Designing a minibinder against a DUF4136 protein

How can a binder cover an oily patch while satisfying the charges around it? That is the problem posed by this site on the DUF4136 domain-containing protein of a Planctomycetota bacterium, where methionine, valine and leucine lie among acidic and basic side chains. A 94-residue minibinder meets it with two helices. All structures and outcomes here are computed, and none has been tested by experiment.

Target sequence: MMTQVRTPRSRLRCFLPLLLVAACASTPDDQWTQAEFKVTNAKVLHEVIMMSMVDLGYPLGRESSPGKGEVISGWNESRSPFYGRGFRLKAMVKYRSLEIGEHQLECRVEREVNESYQGLDDQRDQWKRVDDDIQRAGHLLAKIRAYLAP

Starting binder: DDDDDDDKRYRAFIALLRYLQKLQREGNHEGVRIFRRIAYLLLRAWQYGNLDEVIEAIRRELKRARNSDPEVRRALQAILSALEKLQDDDDDDQ

Each mutant is made from the running best and compared with it. Mutations are always in the binder.

1. Should I expect R to K at position 44 to leave binding intact, or change it? Leave it intact, the prediction says. Neither side chain makes steady contact with the target from this spot on helix 2, and the positive charge is conserved. The starting design remains the running best.

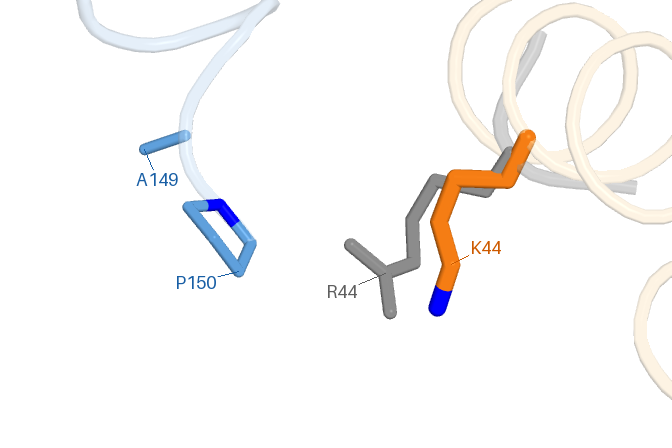
R to K at position 44 near target A149 and P150, with the old side chain gray, the new one orange and target residues blue. Each close-up shows one of several predicted models, with close polar atoms joined by dashes; the text follows the consensus of the predictions, so the two can differ.

2. Is complex formation predicted to be favoured or disfavoured by R to N at position 18? Neither; it is about the same. On helix 1, arginine rests against target L60, which the shorter asparagine only grazes. That contact seems dispensable, and the mutation is not kept.

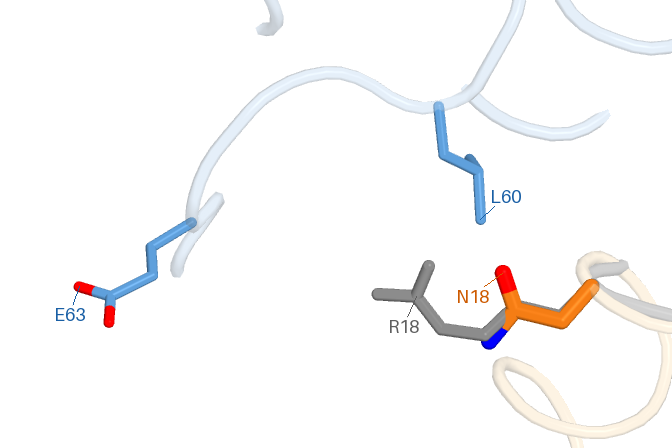
R to N at position 18, with target L60 and E63.

3. Does L to F at position 20 favour binding or disfavour it? Favours it strongly, in the model. Leucine on helix 1 reaches target V54, whereas phenylalanine spans both V54 and M51. The broader ring probably buries more of the oily patch, even though binder R18 and Q21 stop packing against target L60. This mutant becomes the running best.

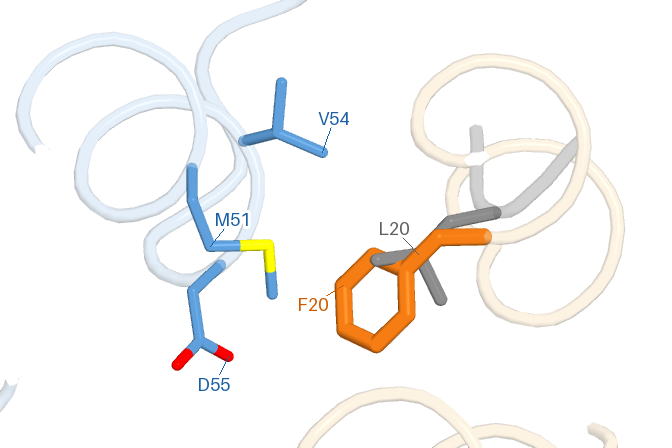
L to F at position 20, with target M51, V54 and D55.

4. Should I expect D to E at position 3, R to A at 9 and Q to K at 24 to change binding? Yes, much for the worse by prediction. Position 3 loses a faint touch on target K43, and alanine gives up the salt bridge from binder R9 to target E47. Lysine keeps the hydrogen bond to the target's V54 backbone and adds one to that of D55. The lost bridge is a plausible cost, but these mutations cannot be separated here. None is kept.

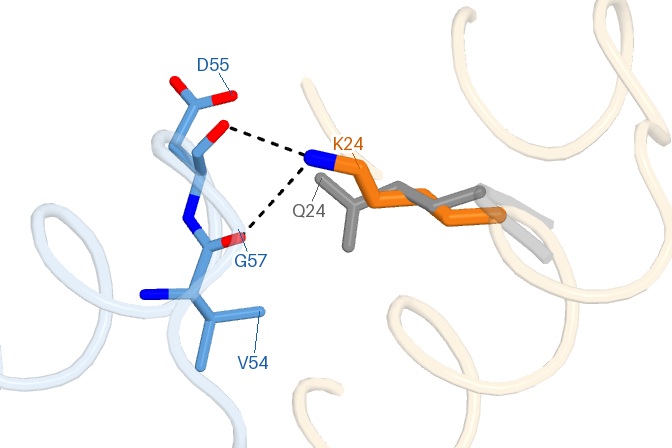
Q to K at position 24, with target V54, D55 and G57.

5. Is complex formation favoured or disfavoured by F to M at position 13? Disfavoured, as modelled. Both side chains lie against target E47, so the contacts offer little explanation. A rigid ring may fill this space on helix 1 better than a flexible chain. F13 stays.

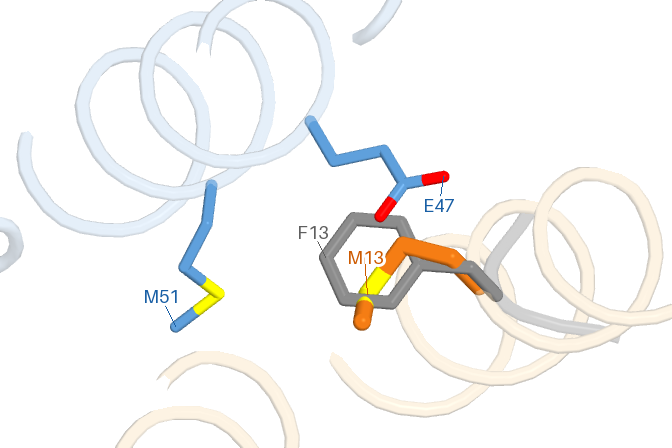
F to M at position 13, with target E47 and M51.

6. Does Y to K at position 40 favour predicted binding or disfavour it? Neither, it seems. Lysine on helix 2 leans on target Y147 as tyrosine did, its carbon chain apparently standing in for the ring. Binder Q47 slips off target V44 at no evident cost. The running best is unchanged.

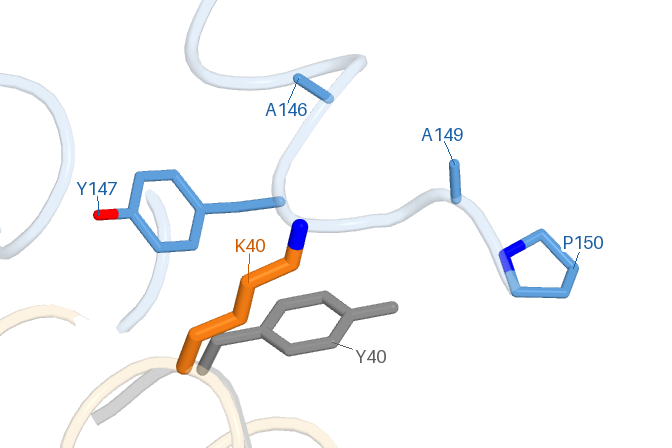
Y to K at position 40, with target A146, Y147, A149 and P150.

7. Should I expect Q to H at position 24 to leave binding intact, or change it? Change it, for the worse in the model. Glutamine donates a hydrogen bond to the backbone of target V54, while histidine simply rests against D55. The stiffer side chain may be unable to line up that bond, so Q24 is retained.

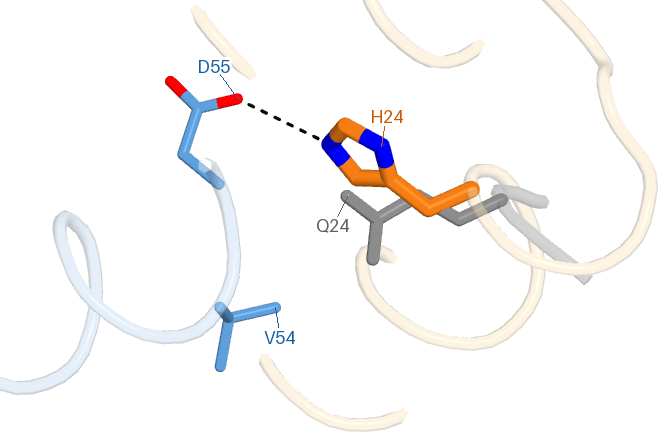
Q to H at position 24, with target V54 and D55.

8. Is complex formation favoured or disfavoured by F to W at position 20, R to N at 36 and A to S at 39? Strongly disfavoured, the calculation suggests. Tryptophan still covers target M51 and V54 and extends to D55. Asparagine trades a salt bridge with D55 for hydrogen bonds to D55 and Y147, and serine places a polar group beside M51. Crowding, lost charge pairing or a poorly solvated hydroxyl could each contribute. The mutant is dropped.

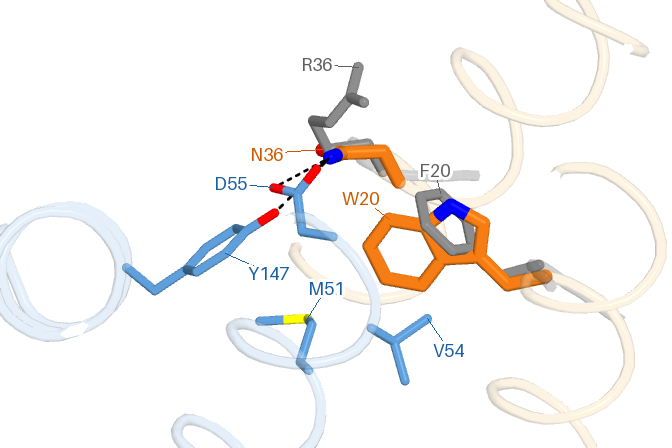
F to W at position 20 and R to N at 36, with target M51, V54, D55 and Y147.

9. Do R to M at position 9, F to Y at 13 and R to E at 44 favour binding or disfavour it? Disfavour it heavily, by prediction. Previously, binder R9 paired with target E47, F13 lay against it, and R44 brushed target A149 and P150. The mutant cannot be placed reliably on the target, so its contacts are unknown. Making the binder more negative near an acidic site may hurt. The running best stands.

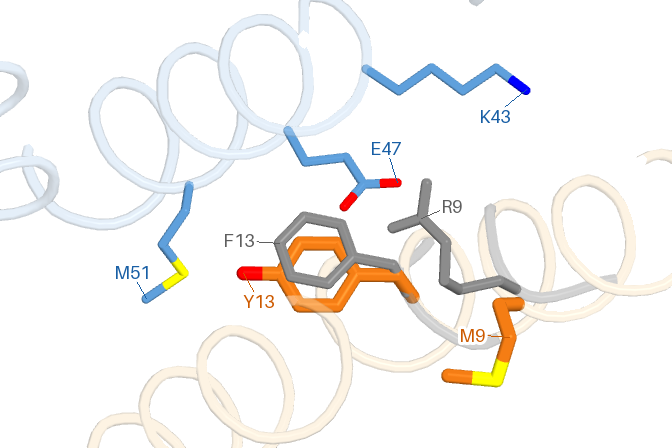
F to Y at position 13 and R to M at 9, with target K43, E47 and M51.

10. Should I expect I to W at position 14, F to V at 20 and Q to V at 47 to change binding? Yes, with a large predicted loss. Tryptophan spreads from target M50 to L60, R62 and E63, and binder position 47 still meets target V44. But V20 no longer holds the oily patch, and binder R9 loses its salt bridge. Extra contact along the loop apparently cannot compensate, and nothing is carried forward.

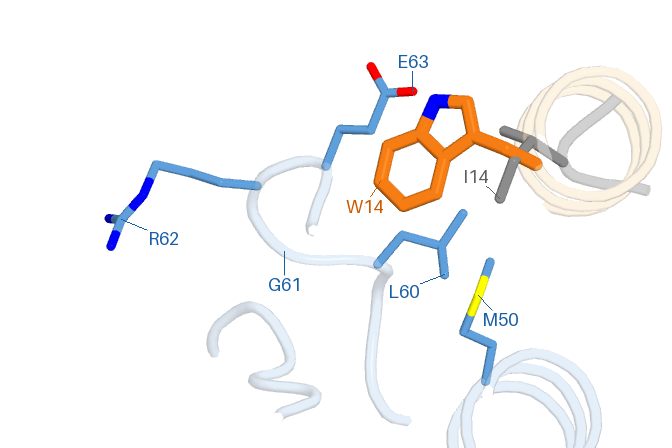
I to W at position 14, with target M50, L60, G61, R62 and E63.

11. Is complex formation favoured or disfavoured by D to I at position 3, F to Y at 13 and Q to S at 21? Disfavoured, according to the model. Isoleucine makes no steady contact, and tyrosine stays on target E47, adding a hydrogen bond to its backbone. Serine only skims target V54 and P59, where glutamine sat snugly, and binder L43 leaves target M51. Looser packing may outweigh the new bond. The mutant is set aside.

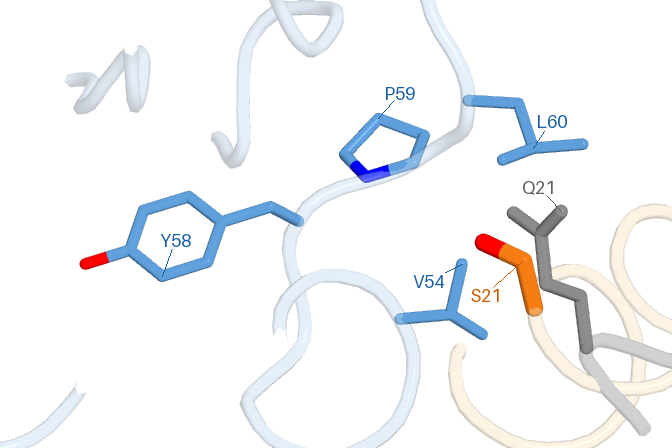
Q to S at position 21, with target V54, Y58, P59 and L60.

12. Do F to Y at position 13, Q to E at 24 and L to I at 43 favour binding or disfavour it? Disfavour it sharply, as computed. Tyrosine remains against target E47. Glutamate cannot donate glutamine's hydrogen bond to target V54 and brings negative charge near D55. Isoleucine keeps target V48 but loses E47 and M51. The blame could be shared, and none of the mutations is kept.

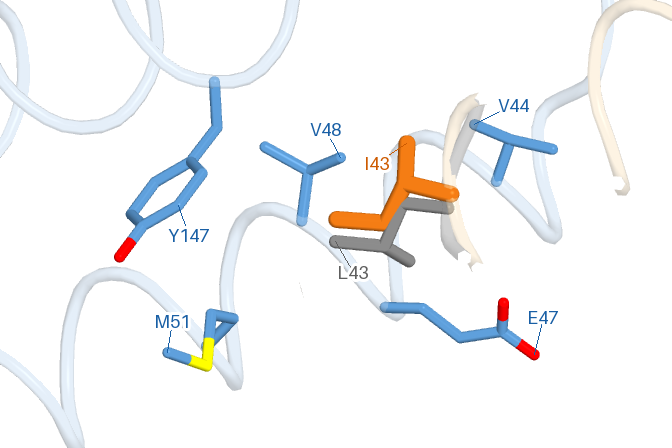
L to I at position 43, with target V44, E47, V48, M51 and Y147.

13. Should I expect R to M at position 9, on its own, to change binding? Yes, for the worse by prediction. The salt bridge to target E47 disappears, and methionine finds no steady partner. This suggests that the charge pair helps, consistent with the earlier mutants lacking it. R9 stays.

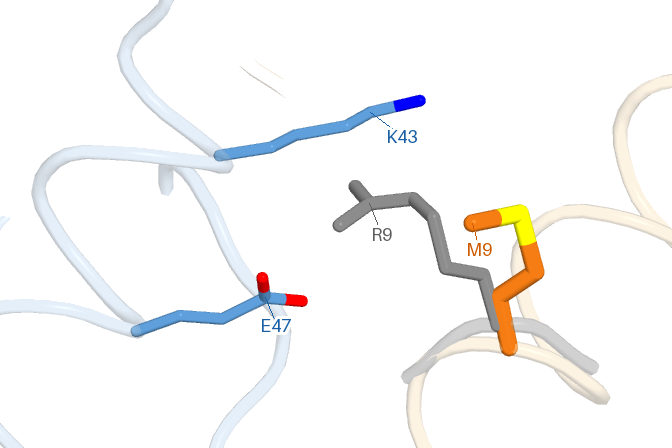
R to M at position 9, with target K43 and E47.

14. Is complex formation favoured or disfavoured by W to F at position 46? Neither; the prediction hardly moves. Tryptophan on helix 2 grazes target V44 and E47, while phenylalanine settles against E47. Either ring seems acceptable at this edge, and the running best keeps W46.

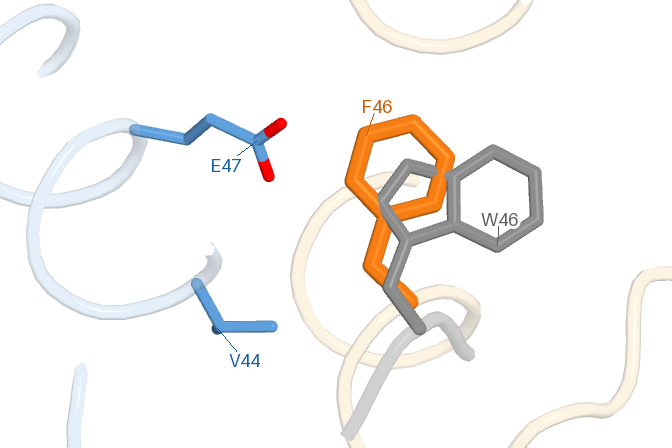
W to F at position 46, with target V44 and E47.

15. Does L to F at position 17 favour binding or disfavour it? Disfavours it greatly, in the model. Leucine on helix 1 nestles among target M50, M51 and L60, and phenylalanine adds V54. The contacts alone do not explain the loss, but a ring may be too bulky for this central spot. The mutation is rejected.

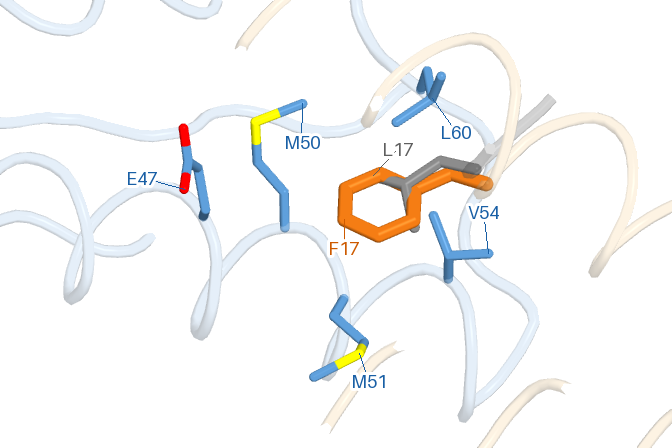
L to F at position 17, with target E47, M50, M51, V54 and L60.

16. Should I expect L to I at position 17, Y to K at 40 and Q to E at 47 to change binding? Yes, for the better by prediction. Isoleucine keeps leucine's partners and reaches target V54 without added bulk. Lysine stays on target Y147 and hydrogen-bonds to the backbone of A146, A149 and P150. Glutamate shifts from target V44 to V39 and T40, bonding to the backbone of T40 and N41. These gains seem to outweigh binder R36 nearing the like-charged target K143. Lysine alone was neutral, and no single mutation can be credited. This mutant becomes the running best.

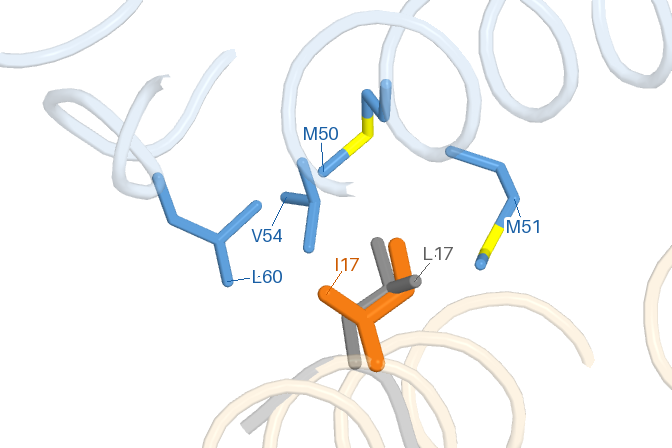
L to I at position 17, with target M50, M51, V54 and L60.

That last mutant is the best overall, carrying F20, I17, K40 and E47. Its interface is confidently modelled, and its predicted binding is far better than the start's.

Final binder: DDDDDDDKRYRAFIALIRYFQKLQREGNHEGVRIFRRIAKLLLRAWEYGNLDEVIEAIRRELKRARNSDPEVRRALQAILSALEKLQDDDDDDQ

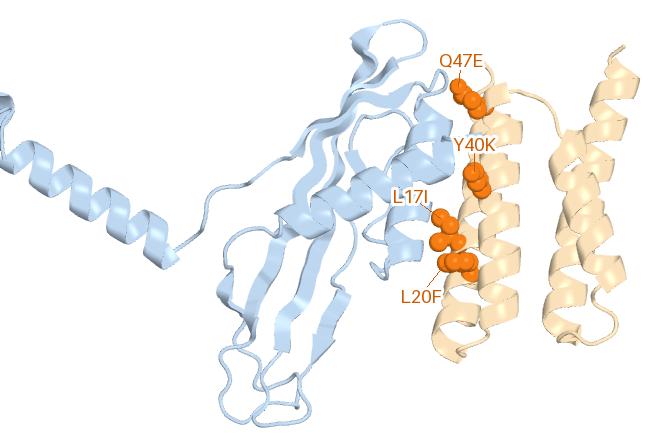
The final complex, with the target pale blue, the binder pale orange and side chains that differ from the start as orange spheres.

What does this target want from a binder? The predictions favour well-fitted hydrophobic cover over target M50, M51, V54 and L60: phenylalanine at binder positions 13 and 20, and isoleucine or leucine at 17. Binder Y10, I14, A39 and L43 complete the packing, though none was varied alone.

Around that core, the predictions favour glutamine at 24 to bond to the target backbone and arginine at 9, although its bridge to target E47 is not a steady feature of the final model. That model pairs binder D6 with target K43 and binder R36 with target D55, while binder K40 and E47 anchor to backbone in the target's loops. Binder positions 18, 44 and 46 tolerate the single mutations tried. The changes to avoid are a ring at 17, methionine at 9 or 13, histidine at 24 and, less certainly, shrinking position 20 or removing positive charge near the target's acidic residues.